Mutating a nanobody against a Chryseobacterium protein

Target, the T9SS C-terminal target domain-containing protein of Chryseobacterium nematophagum (possibly one domain of it): MCSASINVLGLHDIAGVKNDIVDIFPTPTKDLITILSNENLKSYNIFDESGKMVLSFFFKGNKKEIDLSILKPGDYIIMIETETKTINKKIIKQ

Starting nanobody: QVQLQESGGGLVQPGGSLRLSCTASESISSVNAMGWYRQISGKERELVARISTGSDVSDYSDSVKGRFTITRDNTKNTVYLQMNSLKRGDTAVYYCNAIKLLSDDAEPIWGQGTQVTVSS

In silico complex, binder last:
Amino acid sequence: MCSASINVLGLHDIAGVKNDIVDIFPTPTKDLITILSNENLKSYNIFDESGKMVLSFFFKGNKKEIDLSILKPGDYIIMIETETKTINKKIIKQ
Amino acid sequence: QVQLQESGGGLVQPGGSLRLSCTASESISSVNAMGWYRQISGKERELVARISTGSDVSDYSDSVKGRFTITRDNTKNTVYLQMNSLKRGDTAVYYCNAIKLLSDDAEPIWGQGTQVTVSS
């Protein structure tokens, strides 16, 4: 007898088919962002619009609050390293 | 495509020092960051240190902070890892890595690795 978990992925786990492993909010932000992840995180790295790395932090966990108040307003890329992959997300700092 | 070549690994006694070098095949300003990972036998590859190619920003894992120092020399397209006060637990293959940001992707560029063995 197969345990047919009726996989209602279309209903319950749509994010699992096309989901982001990592969610970052709020963006835009004035000061704080939160990284939330399904997987353990290994690092985050923030690059300014010229491509210079302006913040880097090694950590473990599934959630991290980051204070961006020292950064000037502008567009940034946050590169997040998880157990399985590296993911880029855009941040708008106001 | 940027290629990375590590050197400087070897055998050292506990408490000793080694300096690893990673030379890039083109200007390191063509990548956004460089760093070192290591793989201890039987474990996943772990981040050791990272340095910006365009600023003074760097960071270290807690296990090496205070003992290892990452630096760069842009004129030689080279990043260094000075490893002091080495412990048997630092035995690993050390990989140089570069990060080149693309629009939606940041695939790391890897060197082939250099063995560091800390043993009496």
């Amino acid at each position: 007898m197969c345990s047919a978990s009726i996989n209602v992925l279309g209903l319950h786990d749509i994010a699992g088919v096309k989901n982001d492993i990592v969610d970052i909010f709020p963006t835009p932000t004035k000061d704080l962002i939160t990284i939330l992840s399904n997987e353990n995180l290994k690092s985050y790295n923030i690059f300014d619009e010229s491509g210079k790395m302006v913040l880097s932090f090694f950590f473990k966990g599934n959630k991290k609050e980051i204070d961006l108040s020292i950064l000037k307003p502008g567009d940034y890329i946050i590169m997040i390293e998880t157990e399985t992959k590296t993911i880029n997300k855009k941040i708008i700092k106001q | 495509q940027v290629q990375l070549q590590e050197s400087g690994g070897g055998l050292v006694q506990p408490g000793g020092s080694l300096r690893l070098s990673c030379t890039a095949s083109e200007s390191i300003s063509s990548v956004n960051a460089m760093g070192w990972y290591r793989q201890i036998s039987g474990k996943e590859r772990e981040l050791v240190a990272r340095i910006s190619t365009g600023s003074d920003v760097s960071d270290y894992s807690d296990s090496v902070k205070g003992r290892f120092t990452i630096t760069r020399d842009n004129t030689k397209n080279t990043v260094y890892l000075q490893m002091n006060s080495l412990k048997r637990g630092d035995t690993a293959v050390y990989y140089c890595n570069a990060i080149k940001l693309l629009s939606d992707d940041a695939e790391p560029i890897w060197g082939q690795g250099t063995q560091v063995t800390v043993s009496s």

The site lies mostly on target strands, with hydrophobic Phe47, Phe58, Ile77 and Met79 alongside polar Asn45, Glu81 and Asn88, plus a loop carrying Gly51, Lys52 and Met53. All structures and binding effects here are computed by a prediction model, not measured in a laboratory.

Numbering runs sequentially along each chain rather than by an antibody scheme. Each candidate mutates the parent sequence, the best nanobody so far, and is compared with it.

Problem: Asp59 in CDR2 contacts target Ser56 and Phe58 and hydrogen-bonds to the latter's backbone. What does Asp59Gln do?

Solution: It is predicted to be very harmful, leaving no reliable complex. The backbone bond may need aspartate's short reach or charge.

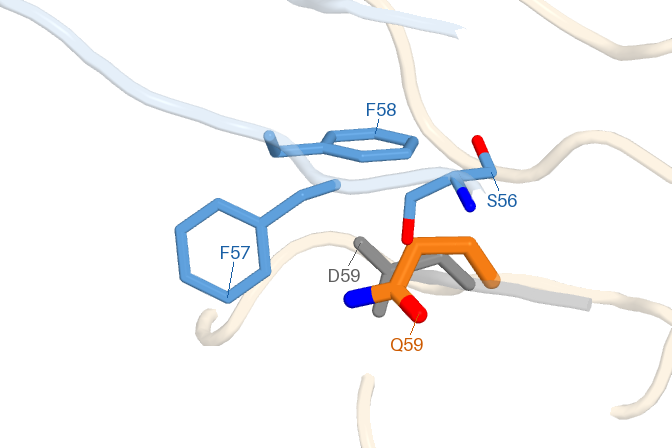
Asp59Gln near target Ser56 and Phe58, with the old side chain gray, the new one orange and target residues blue. Each close-up shows one of several predicted models, with close polar atoms joined by dashes; the text goes by what most predictions agree on, which may be fewer bonds.

Problem: Gly54 in CDR2 grazes target Lys52, while Ala106 in CDR3 rests on target Met79. How do Gly54Trp and Ala106Tyr fare together?

Solution: The candidate comes out far behind in the prediction, without a dependable pose. Either ring could crowd the interface.

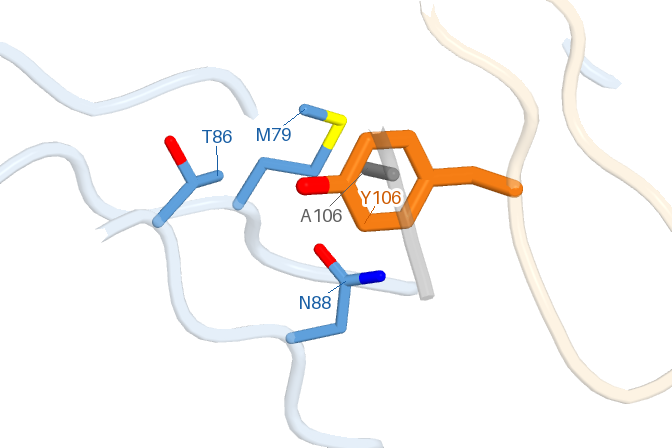
Ala106Tyr near target Met79, Thr86 and Asn88.

Problem: Ser52 in CDR2 touches target Met53 and hydrogen-bonds to its backbone. What follows from Ser52Tyr?

Solution: Predicted binding is much worse, and the pose is uncertain. Tyrosine probably cannot fit where serine's small hydroxyl meets the backbone.

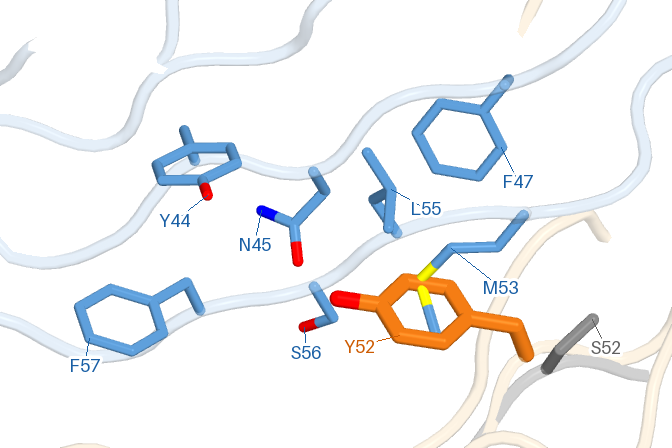
Ser52Tyr overlaid on the parent's pose, near target Phe47, Met53 and Leu55.

Problem: How does Asp59Tyr fare, replacing the aspartate that contacts target Ser56 and Phe58?

Solution: This is a far poorer predicted binder, with no convincing placement. Like glutamine, tyrosine is longer and uncharged, suggesting a preference for a short acid.

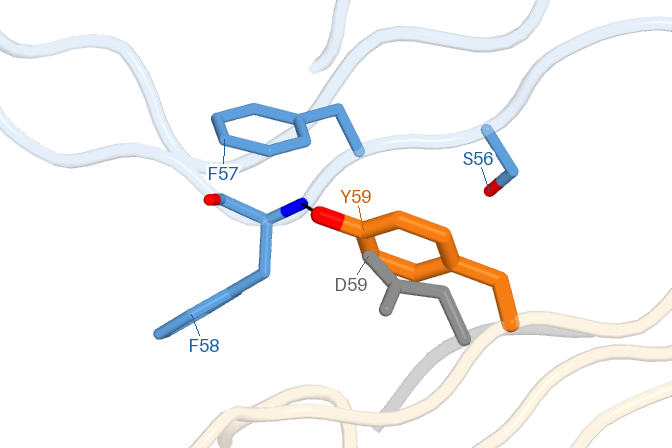
Asp59Tyr near target Ser56, Phe57 and Phe58.

Problem: Asp105 in CDR3 hydrogen-bonds through its backbone to target Asn88. What does Asp105Thr do?

Solution: It is predicted to be helpful and joins the parent sequence. Threonine keeps that bond and adds one to the backbone of target Thr86. Its hydroxyl can donate a hydrogen bond, unlike a charged aspartate, which may explain the gain.

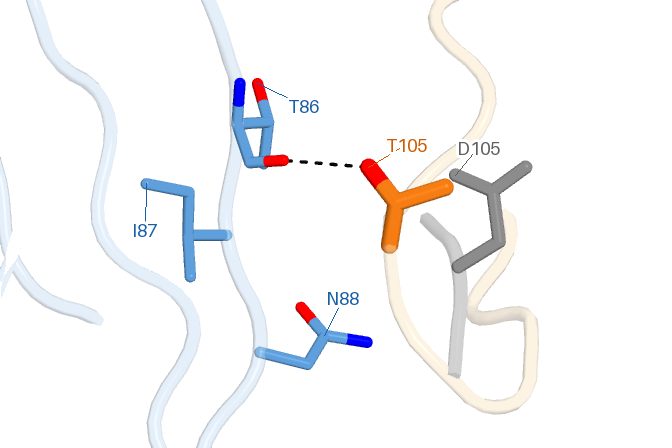
Asp105Thr near target Thr86, Ile87 and Asn88.

Problem: Arg50 in CDR2 hydrogen-bonds to target Asn45, lies against Met53 and Phe58, and forms a salt bridge with Glu81. What about Arg50His?

Solution: By the model, this candidate is far less likely to bind, and no trustworthy pose emerges. Shorter and mostly neutral, histidine probably cannot span those partners.

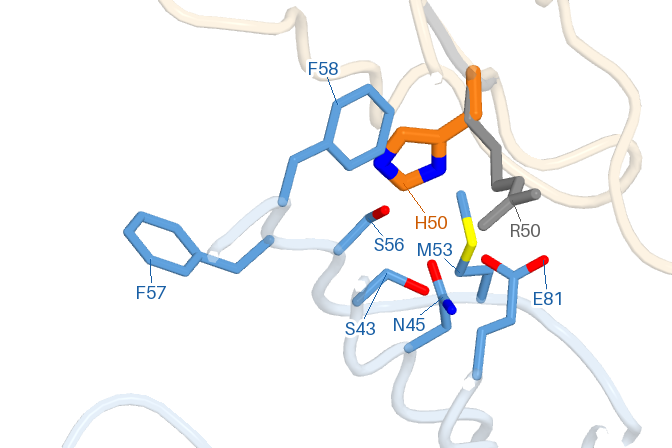
Arg50His overlaid on the parent's pose, near target Asn45, Met53, Phe58 and Glu81.

Problem: Ile51 in CDR2 brushes target Met53, and the backbone of Leu102 in CDR3 hydrogen-bonds to target Asn88. How do Ile51Tyr and Leu102Ile fare?

Solution: The pair is predicted to be very harmful, with no credible complex. Either might distort its loop, but the contacts do not single out a cause.

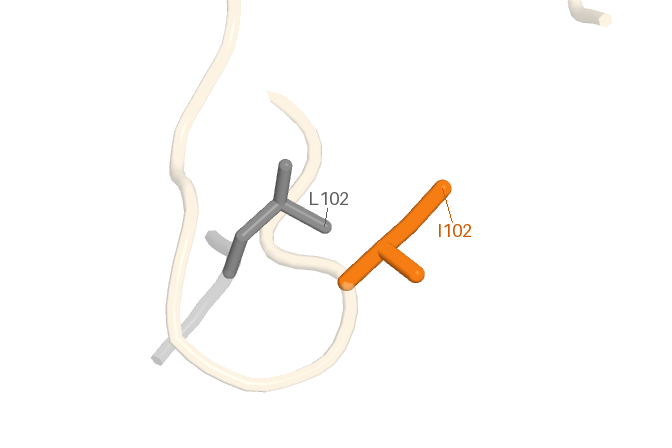
Leu102Ile overlaid on the parent's pose, with no target residue close enough to draw.

Problem: Asn32 in CDR1 and Leu101 in CDR3 both touch target Phe47, and Asn32 hydrogen-bonds to the backbone of target Gly51. What do Asn32Gly and Leu101Ile do?

Solution: The candidate comes out ahead in the prediction, and both mutations are kept. Gly32 forms a backbone-to-backbone hydrogen bond with target Met53, while Ile101 meets target Phe47, Gly51 and Ile77. Nanobody Ala33 also reaches target Phe47, though Thr105 loses its bond to target Thr86. A closer fit seems plausible, but neither mutation can be credited alone.

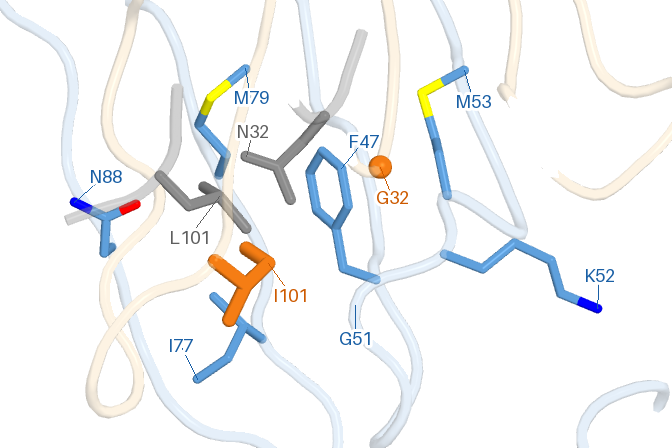
Asn32Gly and Leu101Ile near target Phe47, Gly51, Met53 and Ile77.

Problem: Arg50 now engages target Asn45, Met53 and Glu81. What is the effect of Arg50Trp?

Solution: It is predicted to bind far worse. Tryptophan retains only the Met53 contact, and nanobody Gly32 loses its backbone bond. As with histidine, a ring seems unable to replace arginine's long, charged arm.

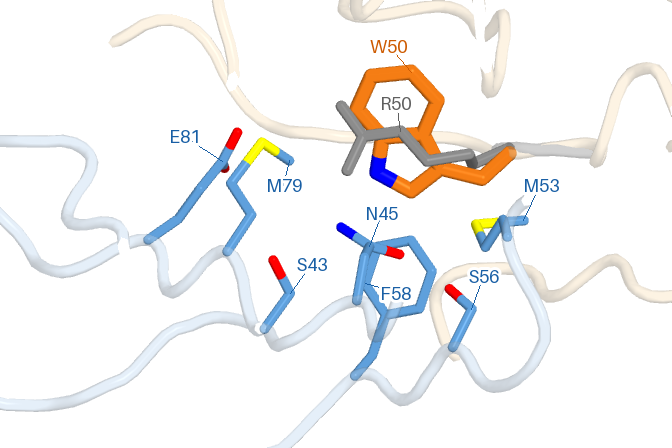
Arg50Trp near target Asn45, Met53 and Glu81.

Problem: Val57 in CDR2 sits against target Val54 and Leu55. How does Val57Ile compare?

Solution: It is predicted to be harmless but no improvement, so the parent stays. Isoleucine, similarly hydrophobic, keeps only the Val54 contact. Nanobody Arg50 also loses its salt bridge, suggesting that arginine's value goes beyond that one interaction.

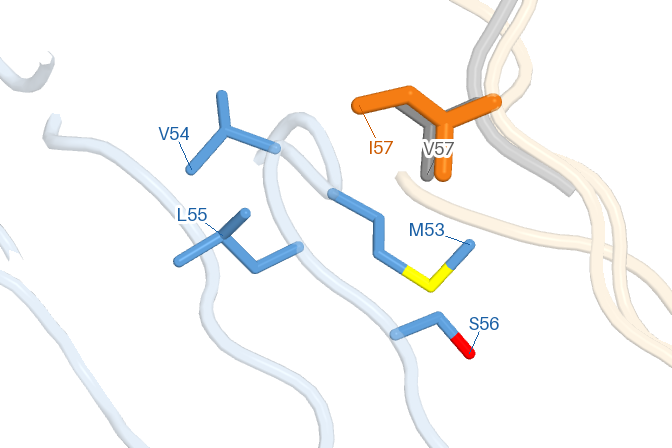
Val57Ile near target Val54, Leu55 and Ser56.

Problem: Ser103 in CDR3 has no lasting target contact. What does Ser103Tyr do?

Solution: The prediction is about level, and serine stays. Tyrosine finds no steady partner either, so it probably points away from the target.

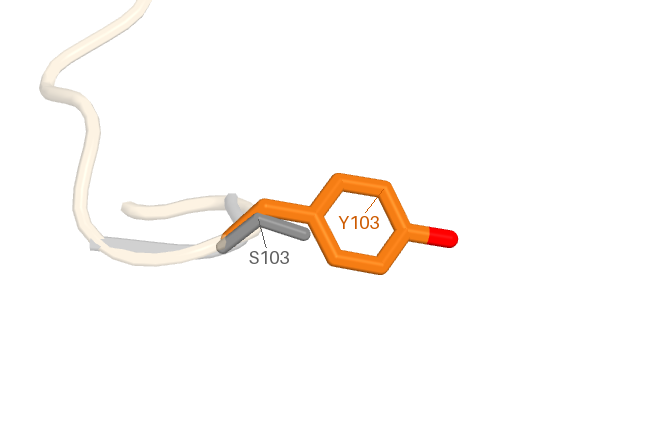
Ser103Tyr, with no target residue close enough to draw.

Problem: Ala33 in CDR1 nestles against target Phe47 and Met53. What follows from Ala33Met?

Solution: The result is a much poorer predicted binder that the model cannot place reliably. The space probably fits little more than a methyl group.

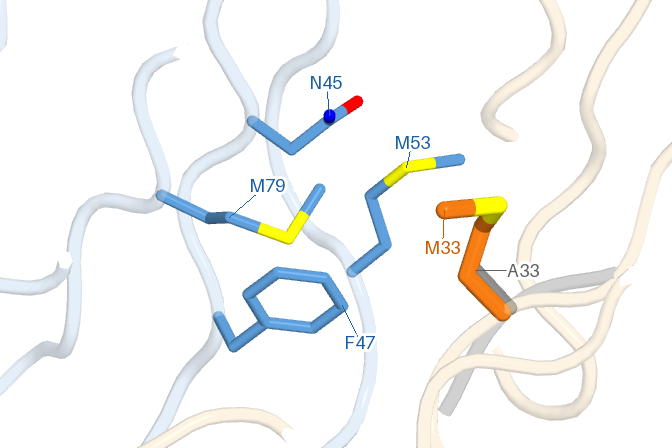
Ala33Met near target Phe47, Met53 and Met79.

Problem: Gly32 pairs its backbone with that of target Met53. How does Gly32Leu fare?

Solution: It falls far behind in the prediction, with no settled pose. Asparagine was tolerated earlier, so leucine's hydrophobic bulk may be the trouble, rather than simply having a side chain.

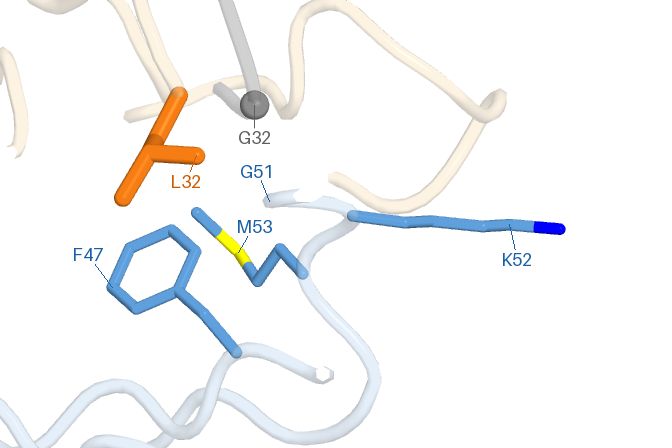
Gly32Leu near target Phe47, Gly51 and Met53.

Problem: Gly54 makes only glancing contact with target Lys52. What does Gly54Phe do?

Solution: It is predicted to bind worse. The ring lies against Lys52, but nanobody Arg50 stops packing against target Asn45. A large ring may disturb CDR2, which would also fit the earlier tryptophan candidate.

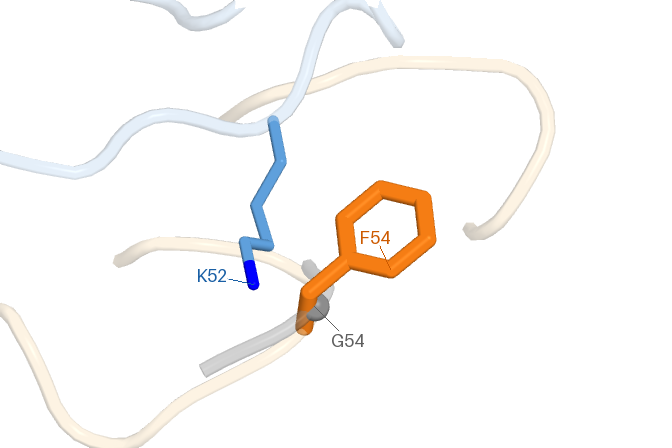
Gly54Phe near target Lys52.

Problem: What happens with Ser52Arg, replacing the serine bonded to the backbone of target Met53?

Solution: Binding becomes far less likely, by the model. Arginine still touches Met53 but loses the hydrogen bond, the pose shifts, and nanobody Gly32 and Ala33 lose their respective contacts with target Met53 and Phe47. Like tyrosine, it is probably too large.

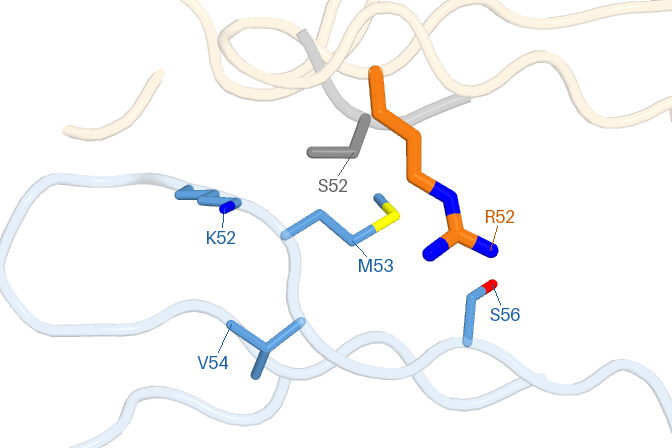
Ser52Arg near target Lys52, Met53 and Val54.

Problem: Asp104 in CDR3 rests against target Ile77. What is the effect of Asp104Gly?

Solution: This is a better predicted binder and becomes the parent sequence. Glycine only skims Ile77, while nanobody Arg50 regains contact with target Phe58. Removing a charge from beside a hydrophobic residue may help, as may a more flexible loop.

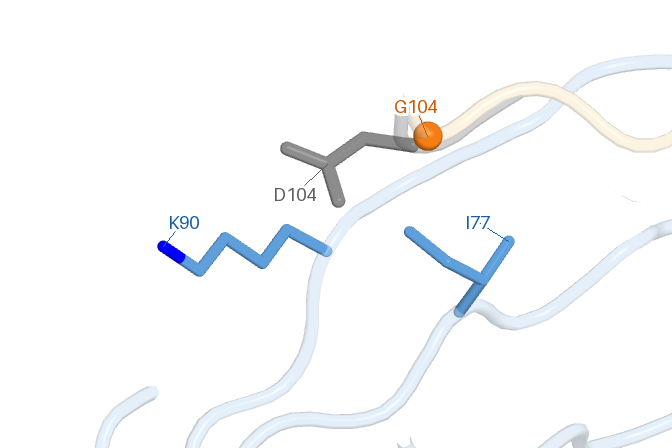
Asp104Gly near target Ile77 and Lys90.

Problem: Gly32 holds a backbone bond to target Met53. How does Gly32Ile fare?

Solution: It is predicted to be very harmful and yields no reliable pose. As with leucine, a branched hydrophobic side chain probably obstructs the approach to the target loop.

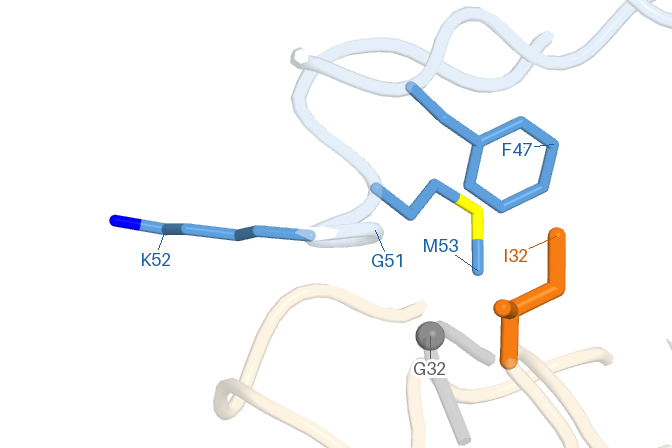
Gly32Ile near target Phe47, Gly51 and Met53.

The best design carries Asn32Gly, Leu101Ile, Asp104Gly and Asp105Thr. It is predicted to bind far better than the start, with a confidently modelled interface.

Final nanobody: QVQLQESGGGLVQPGGSLRLSCTASESISSVGAMGWYRQISGKERELVARISTGSDVSDYSDSVKGRFTITRDNTKNTVYLQMNSLKRGDTAVYYCNAIKILSGTAEPIWGQGTQVTVSS

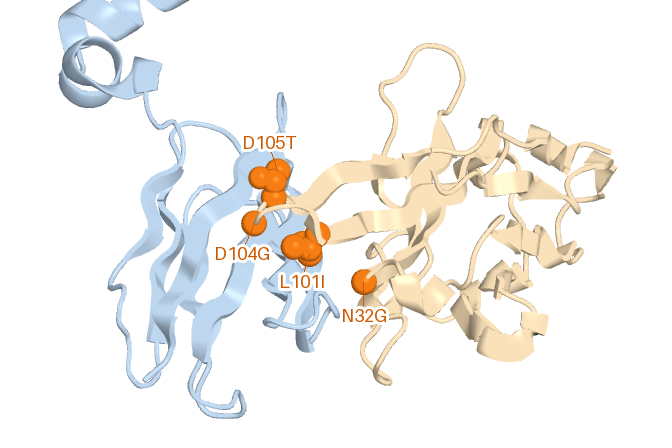
The whole final complex, with the target pale blue, the nanobody pale orange and side chains that differ from the start as orange spheres.

Against this target, the predictions favor small nanobody residues around the target's Gly51 to Met53 loop: Gly32 and Ser52 for backbone hydrogen bonds, Ala33 for a close fit, and glycine at 54. They favor long, positive Arg50 reaching target Asn45 and Glu81, and short, acidic Asp59 at the backbone of target Phe58.

Aliphatic nanobody residues supply the packing, with Ile99, Ile101 and Ala106 covering target Phe47 and Met79, and valine or isoleucine at 57 meeting target Val54. In CDR3, the predictions prefer Gly104 and Thr105 to aspartates, while position 103 appears permissive. They argue against bulky hydrophobics at 32, larger side chains at 33, 52, 54 and 59, and rings in place of Arg50.